# Reading an antibody interface against a molybdopterin synthase subunit

The target was a bacterial molybdopterin synthase sulfur carrier subunit, a small protein that supplies sulfur for making the molybdenum cofactor. The binder was an antibody Fv, with heavy (HC) and light (LC) variable domains. Nothing was measured: all structures and effects on binding were predicted by a model.

Target sequence: MAHVTITAALARYTNGKTQFEYPNVATIKQLIRAFSEEFPEIKPHLEEGAAYAIDGQLFQESLLEPIQPDSEVHILPQLAGG

Starting Fv: VH: DVQLQESGPSLVKPSQTLSLTCSVTGDLLFVPSWSWIRKFPGNRLEYMGFVSFGGQIHYNPSLKSRISITRDTSKNQYYLDLNSVTTEDTATYYCANLNLRYWGQGTLVTVSA VL: DIVLTQSPATLSVTPGNSVSLSCRASQSVDKYLHWYQQKSHESPRLLIKYASKLMSGIPSRFSGSGSGTDFTLSINSVETEDFGMYFCQQSEDTQVTFGGGTKLEIK

Here is the predicted structure of the unmutated complex.
Amino acid sequence: MAHVTITAALARYTNGKTQFEYPNVATIKQLIRAFSEEFPEIKPHLEEGAAYAIDGQLFQESLLEPIQPDSEVHILPQLAGG
Amino acid sequence: DVQLQESGPSLVKPSQTLSLTCSVTGDLLFVPSWSWIRKFPGNRLEYMGFVSFGGQIHYNPSLKSRISITRDTSKNQYYLDLNSVTTEDTATYYCANLNLRYWGQGTLVTVSA
Amino acid sequence: DIVLTQSPATLSVTPGNSVSLSCRASQSVDKYLHWYQQKSHESPRLLIKYASKLMSGIPSRFSGSGSGTDFTLSINSVETEDFGMYFCQQSEDTQVTFGGGTKLEIK
């Protein structure tokens, strides 16, 4: 189970939920796909501009980046001006 | 800015191991995973594989018995070993980041007796 | 693996005319199809990501379209600097593949 936390800014697309568990996701792209099946409106915000903290390391625009089965993933939206 | 530079021998004999180094410099905050790609004579590109930040490896299945991709994170260096080469492994070898946005300049490796 | 078939293999064009380059995938790659330009003695340059997203610094005469299995790179009013090789690349899964390329040359 990948353990996913999103910021409050992204929670507008998930009915306020900020913590998720997704089984069987091996890459950021698979995570986006699983997330988007549940919450279709979040997809464009995850594919571009978002930063992913996977077990403390930051990634951006790296959709094939591997996720370990028990990884802690934080999704940070890109903010205007930085 | 991220800069990549391939290095290694330009000539390798058949049956030997081709060994290359990719040296990475610049702002690496968001670019910690690296790929190897080669271009054959005749302009065919082949993705060879990558190593992730966490040390996960993915190889092109056609190379799986011969390829090894390793890294030394303390030097920001990534290594390609290709065993048992033949003349069909003659190509320009590139390193690149995982999403293939940043590429090295390439190094031509000729496999010849 | 996912095979990408590019056509035509060679495309001869007079500067000022427009062209379209085809990339077809053996199975769906959704929108995870990207276009590269490679000129002689240079590394590949990413032009278009996710089928249609033009990269910063790439002239607006380049555009991409398609999804699933059928993709097109279009160049409106080809300029002399555009001649070279064009490759498509898919990132649907970790077994990344490239198309065989289209050579764009002066007619």

The site ran from a strand (Gln57 to Phe59) through a loop (Gln60 to Gln68), and extended to helical Lys29, Arg33 and Glu47 and neighboring Glu48. The HC faced the strand and loop, while the LC faced the charged residues and part of the loop.

Numbering is sequential along each chain, not by an antibody scheme. Binder residues carry HC or LC, and unprefixed residues belong to the target. Each candidate was made from and compared with the reference, the best design up to that point.

## 1. LC Lys49Ala

This substitution gave a predicted loss. The framework lysine had formed a salt bridge with Glu61, whereas alanine, short and uncharged, made no lasting contact. The charge pair probably mattered, even though it came from outside the CDR loops.

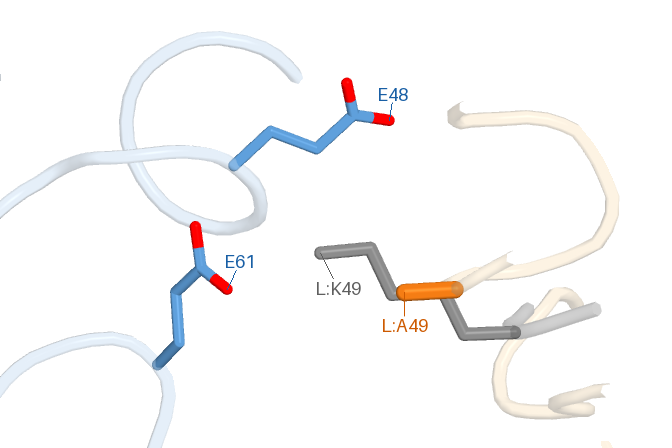
LC Lys49Ala near Glu48 and Glu61, with the old side chain gray, the new one orange and target residues blue. The close-ups each come from a single predicted structure, whose polar contacts are dashed; the description keeps to bonds found in a majority of the models.

## 2. LC Asp30Trp

LC Asp30Trp was expected to hurt. In CDR-L1, aspartate had grazed Arg33 and Lys43, while tryptophan only grazed Arg33, and LC Tyr32 lost its hydrogen bond to Glu47. A bulky ring apparently offered little in place of a negative charge near basic residues.

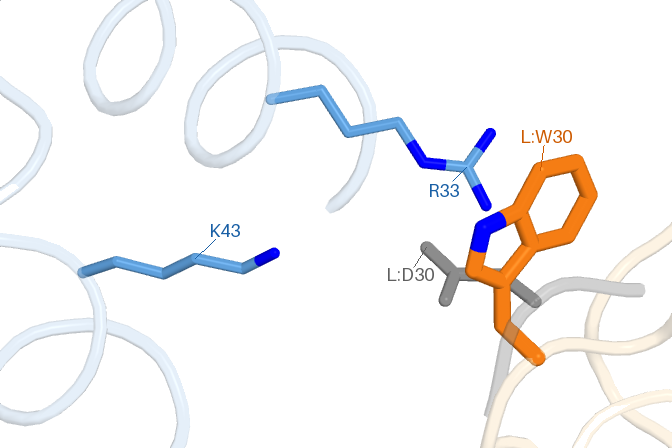
LC Asp30Trp beside Arg33 and Lys43.

## 3. HC Asn99Phe

With HC Asn99Phe, the candidate came out far behind in the prediction. The CDR-H3 asparagine had rested against Glu61 and hydrogen-bonded to its backbone. Phenylalanine, whose ring lacks a polar group, hardly reached that residue, plausibly costing an anchor. Contacts from HC Pro32 to Gln57 and from LC Tyr50 to Glu48 also disappeared.

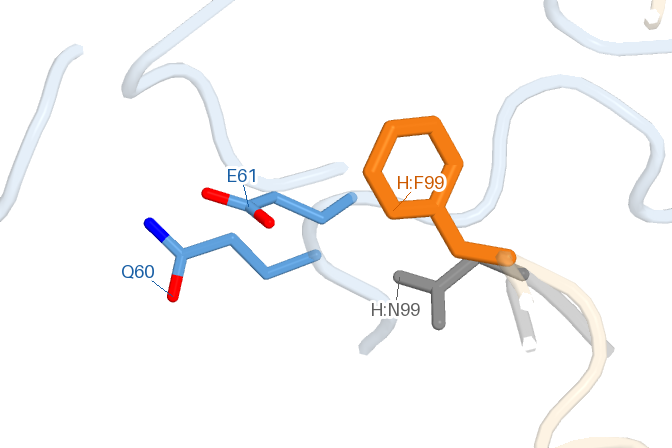
HC Asn99Phe with Gln60 and Glu61.

## 4. HC Ser52Arg

HC Ser52Arg made the Fv much less likely to bind, by the model. The CDR-H2 serine had sat against Pro66, but with arginine the Fv could not be placed reliably. A long side chain may not have fitted there, though no dependable contacts were available to show this.

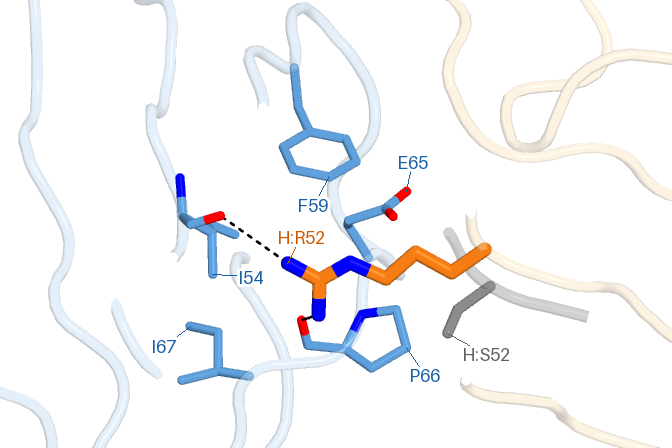
HC Ser52Arg near Phe59, Glu65 and Pro66.

## 5. HC Ser33Tyr/Ser52Ala

A large predicted loss followed this pair. HC Ser33, in CDR-H1, had hydrogen-bonded to Glu65, and HC Ser52 had touched Pro66. The new arrangement of the complex was uncertain. Crowding by tyrosine and removal of the hydroxyl at HC 52 were both possible causes.

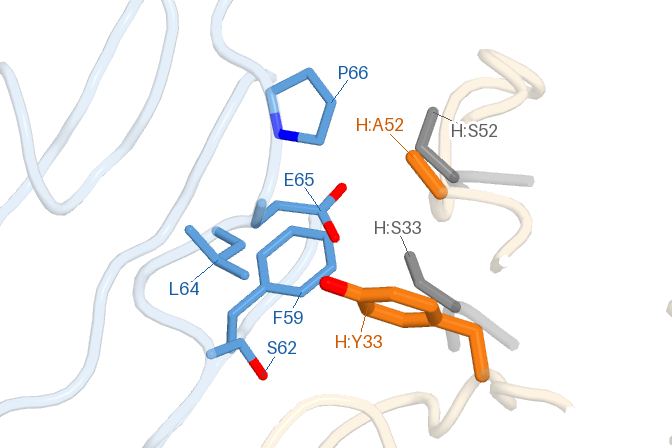
HC Ser33Tyr/Ser52Ala near Phe59, Glu65 and Pro66.

## 6. HC Pro32Lys

HC Pro32Lys came out ahead in the prediction and became the reference. The CDR-H1 proline had lain against Gln57 and Phe59. Lysine kept the Phe59 contact and hydrogen-bonded to the backbone of Leu58. Proline cannot donate a hydrogen bond, so the benefit may have come from supplying a donor beside the target's strand.

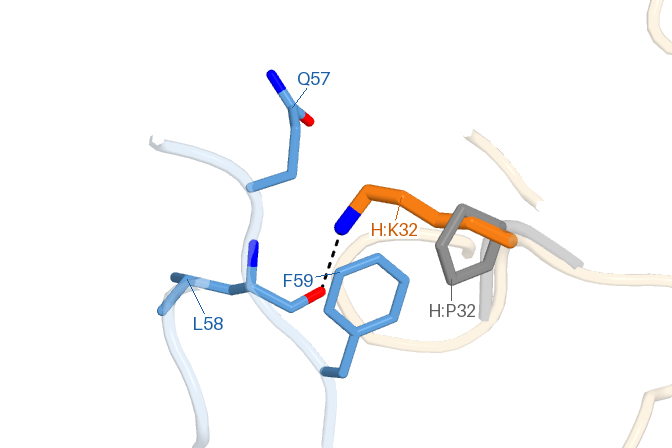
HC Pro32Lys along Gln57, Leu58 and Phe59.

## 7. HC Phe53Leu

The prediction was essentially unchanged by HC Phe53Leu, and the reference stayed. In CDR-H2, phenylalanine had touched Gln57 and Phe59, while leucine kept only Gln57. LC Tyr32 also lost contact with Leu63. An aromatic ring therefore seemed dispensable at HC 53.

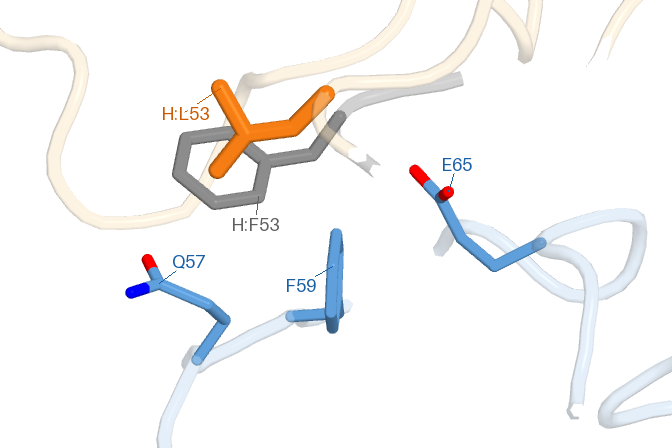
HC Phe53Leu near Gln57, Phe59 and Glu65.

## 8. HC Ser33Thr

This substitution produced a predicted gain and was carried forward alongside HC Lys32. Threonine preserved serine's hydrogen bond to Glu65, while HC Phe53 lost contact with Phe59. Those contacts did not explain the gain, although a branched side chain might have held the hydroxyl more steadily.

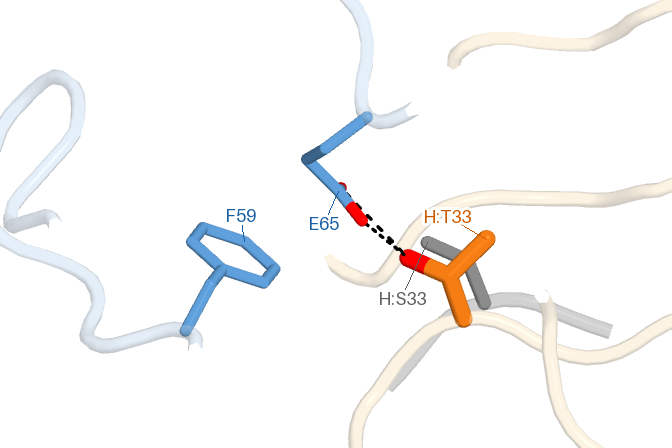
HC Ser33Thr beside Phe59 and Glu65.

## 9. LC Thr94Tyr

By the model, LC Thr94Tyr left the Fv less likely to bind. The CDR-L3 threonine had only brushed Thr27 and Leu64. Tyrosine pressed against both and hydrogen-bonded to the backbone of Ala26, and LC Tyr50 gained contact with Glu48. The added contacts gave no reason for the loss, a reminder that touching more of the target need not improve a design.

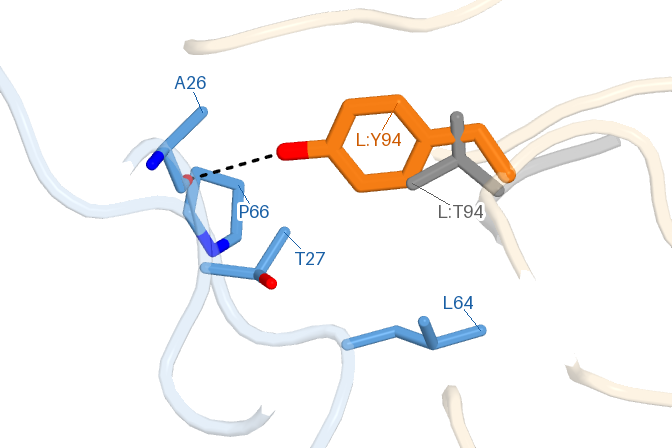
LC Thr94Tyr with Ala26, Thr27 and Leu64.

## 10. HC Leu98Glu

HC Leu98Glu was expected to hurt severely. The CDR-H3 leucine had nestled against Leu64 and Glu65. Glutamate instead touched Ser62, Leu63 and Leu64, hydrogen-bonding to the backbone of both leucines. HC Asn99 exchanged its bond to the Glu61 backbone for one to the side chain, and HC Gln56 lost Gln68, though HC Phe53 and LC Tyr50 gained contacts. Burying a negative charge in an already acidic loop probably cost more than the new bonds returned.

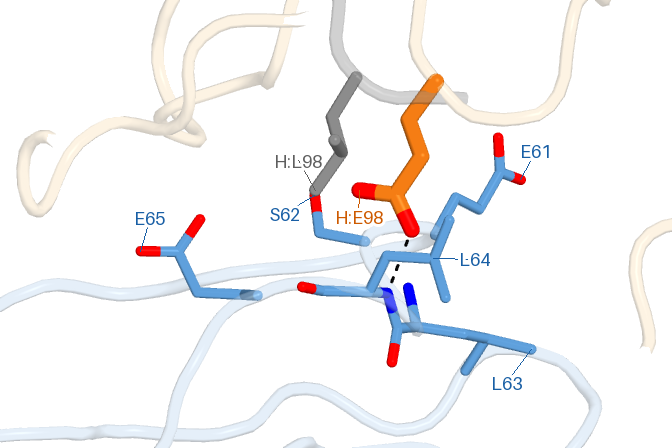
HC Leu98Glu along the loop from Glu61 to Glu65.

## 11. LC Tyr50Glu/Thr94Ser

Together these substitutions were expected to help, and both entered the reference. In CDR-L2, tyrosine's contact with Leu63 gave way to a glutamate close to the like-charged Glu48, normally an unfavorable arrangement. LC Ser94 skimmed Thr27 and Leu64 much as threonine had. The contacts left the improvement unexplained, and neither substitution could be credited alone.

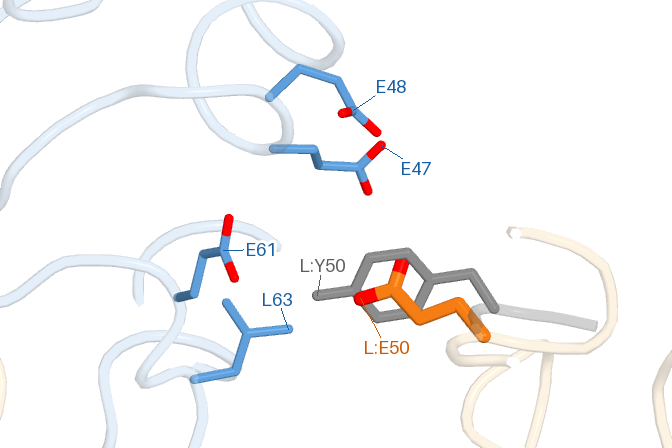
LC Tyr50Glu near Glu47, Glu48, Glu61 and Leu63.

## 12. HC Phe50Tyr with LC Ser91Tyr

This candidate fell behind in the prediction. HC Tyr50, in CDR-H2, met Pro66 as phenylalanine had. LC Tyr91, in CDR-L3, kept the hydrogen bond from its own backbone to Lys29 and added contacts with Leu63 and Leu64. However, LC Glu50 now lay close to Glu47 as well. Extra repulsion may have contributed, but the two substitutions were not separated.

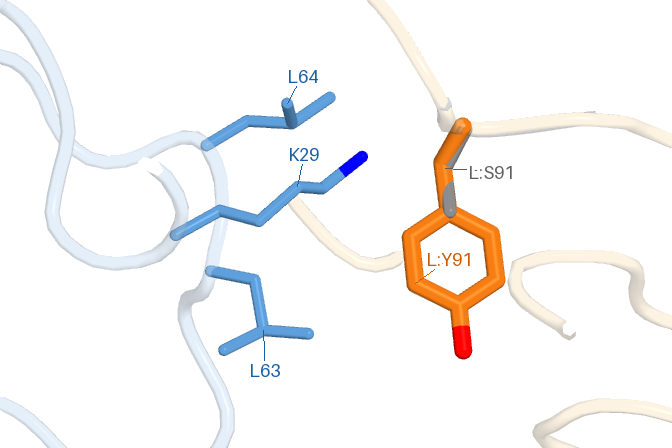
LC Ser91Tyr with Lys29, Leu63 and Leu64.

## 13. LC Glu92Arg/Val96Pro

These CDR-L3 substitutions brought a large predicted loss. LC Glu92 had formed salt bridges with Lys29 and Arg33, plus a backbone hydrogen bond to Lys29, while LC Val96 had scarcely met Leu64. The model found no trustworthy placement for the candidate. Reversing the charge opposite two basic residues was a likely cause, but proline could also have distorted the loop.

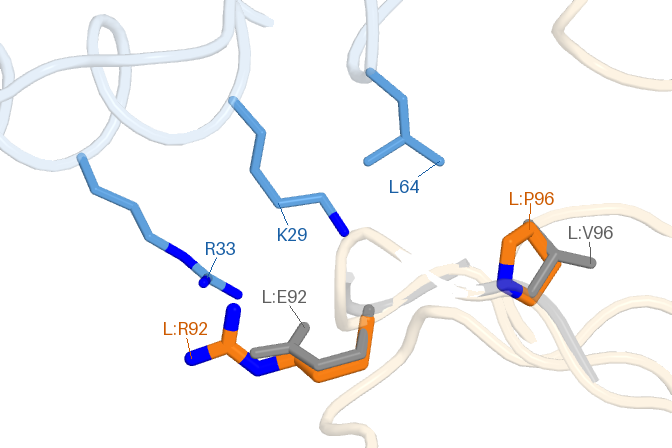
LC Glu92Arg/Val96Pro laid onto the earlier design's pose, with Lys29, Arg33 and Leu64.

## 14. HC Phe30Asn

HC Phe30Asn made binding far less likely, by the model. The CDR-H1 ring had covered Leu58, Phe59, Gln60 and Leu79, whereas asparagine merely brushed Glu61. The salt bridge from LC Lys49 to Glu61 also vanished. New contacts from HC Lys32, HC Leu98 and LC Ser91 did not compensate, suggesting that the ring was a major hydrophobic anchor.

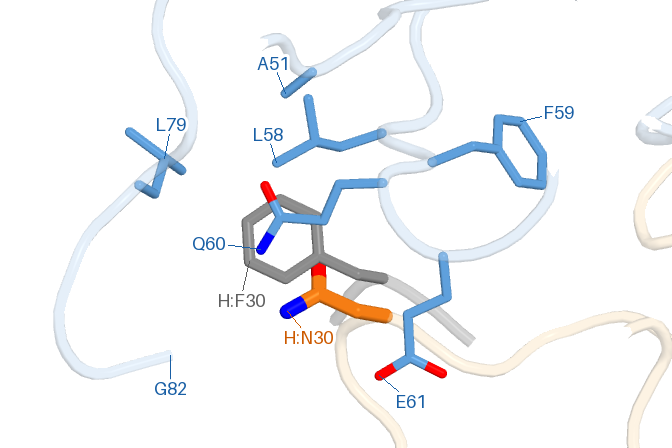
HC Phe30Asn near Leu58, Phe59, Gln60, Glu61 and Leu79.

## 15. HC Ser52Gly/Phe53Met

The result of this pair was a predicted loss. Glycine gave up serine's contact with Pro66, while methionine touched Gln57 as phenylalanine had. HC Leu98 gained contact with Ser62, but LC Lys49 lost its salt bridge to Glu61. Since leucine had been tolerated at HC 53, glycine was the likelier cause, though it was not tested alone.

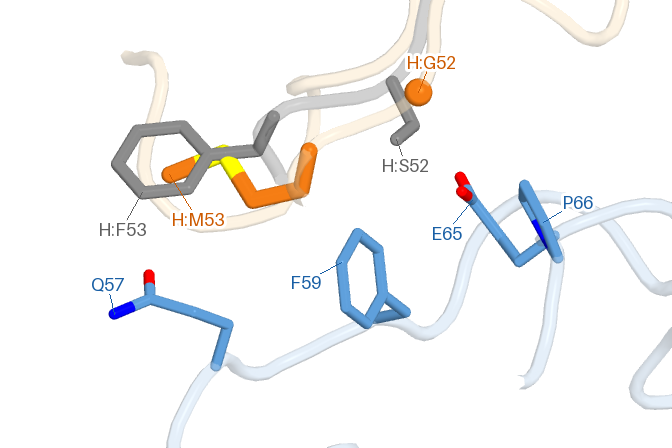
HC Ser52Gly/Phe53Met near Gln57, Phe59, Glu65 and Pro66.

## 16. HC Leu98Phe with LC Val96Ile

The prediction put this candidate far behind. HC Phe98 touched Leu64 and Glu65 just as leucine had, and LC Ile96 made firmer contact with Leu64 than valine. The contacts revealed no clear defect. Enlarging two side chains around the same target leucine may have overfilled the space.

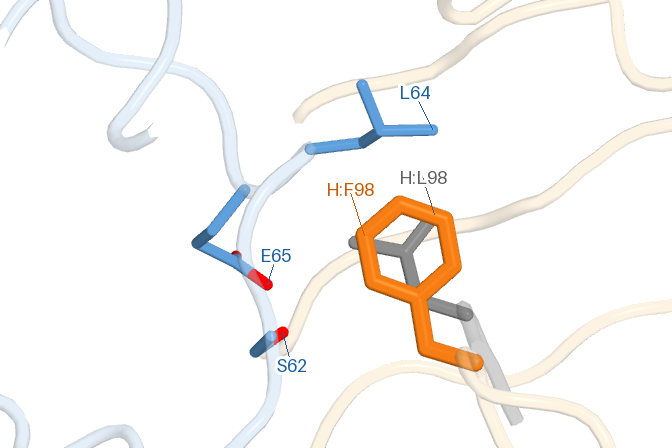
HC Leu98Phe with Ser62, Leu64 and Glu65.

## 17. HC Lys32Tyr

HC Lys32Tyr was expected to hurt. Lysine's hydrogen bond to the Leu58 backbone disappeared, and tyrosine made no persistent contact. Neighboring HC Val31 instead met Gln57 and Phe59 and formed a backbone-to-backbone hydrogen bond with Leu58. That rearrangement apparently could not replace what lysine had provided.

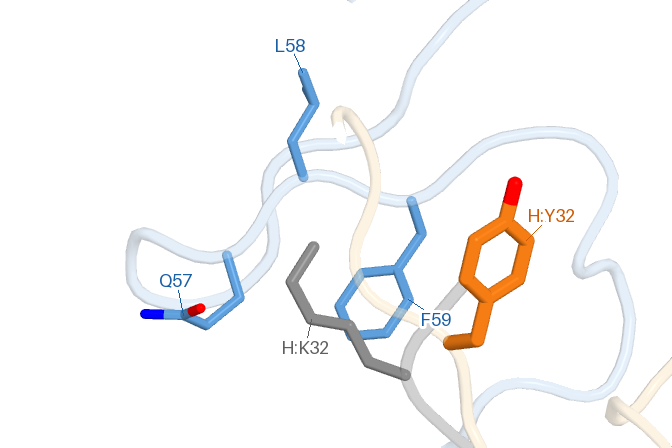
HC Lys32Tyr along Gln57, Leu58 and Phe59.

## What the predictions favored

The best design was candidate 11, carrying HC Pro32Lys/Ser33Thr and LC Tyr50Glu/Thr94Ser. It came out far ahead of the starting Fv in the prediction, with a confidently modelled interface.

Final Fv: VH: DVQLQESGPSLVKPSQTLSLTCSVTGDLLFVKTWSWIRKFPGNRLEYMGFVSFGGQIHYNPSLKSRISITRDTSKNQYYLDLNSVTTEDTATYYCANLNLRYWGQGTLVTVSA VL: DIVLTQSPATLSVTPGNSVSLSCRASQSVDKYLHWYQQKSHESPRLLIKEASKLMSGIPSRFSGSGSGTDFTLSINSVETEDFGMYFCQQSEDSQVTFGGGTKLEIK

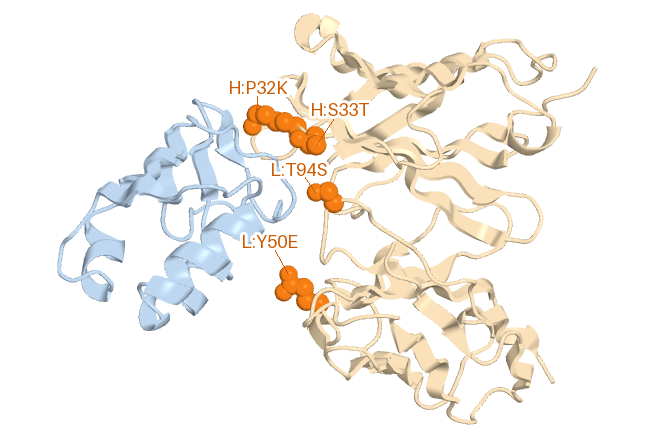
The whole final complex, with the target pale blue, the binder pale orange and side chains that differ from the start as orange spheres.

Along the target's strand, the predictions favored a large hydrophobic ring at HC 30 and lysine at HC 32, donating a hydrogen bond to the Leu58 backbone. HC 53 accepted either phenylalanine or leucine.

Against the following loop, they favored threonine at HC 33 for Glu65, serine at HC 52 beside Pro66, and a moderately sized hydrophobic leucine at HC 98 against Leu64. Glu61 was best served by keeping HC Asn99 at its backbone and LC Lys49 at its carboxylate, which HC Arg101 also engaged in the final model.

Around the helices, the favored design mostly matched charges. LC Glu92 and LC Asp30 faced the basic patch of Lys29 and Arg33, while LC Lys31 and LC Lys53 paired with Glu47 and Glu48. LC Glu50 was an exception, supported only together with LC Ser94.

The predictions argued against removing the ring at HC 30, putting a negative charge at HC 98, or adding bulk at HC 52, HC 99, LC 30 and LC 94. Paired substitutions also cautioned against reversing the charge at LC 92 and crowding Leu64.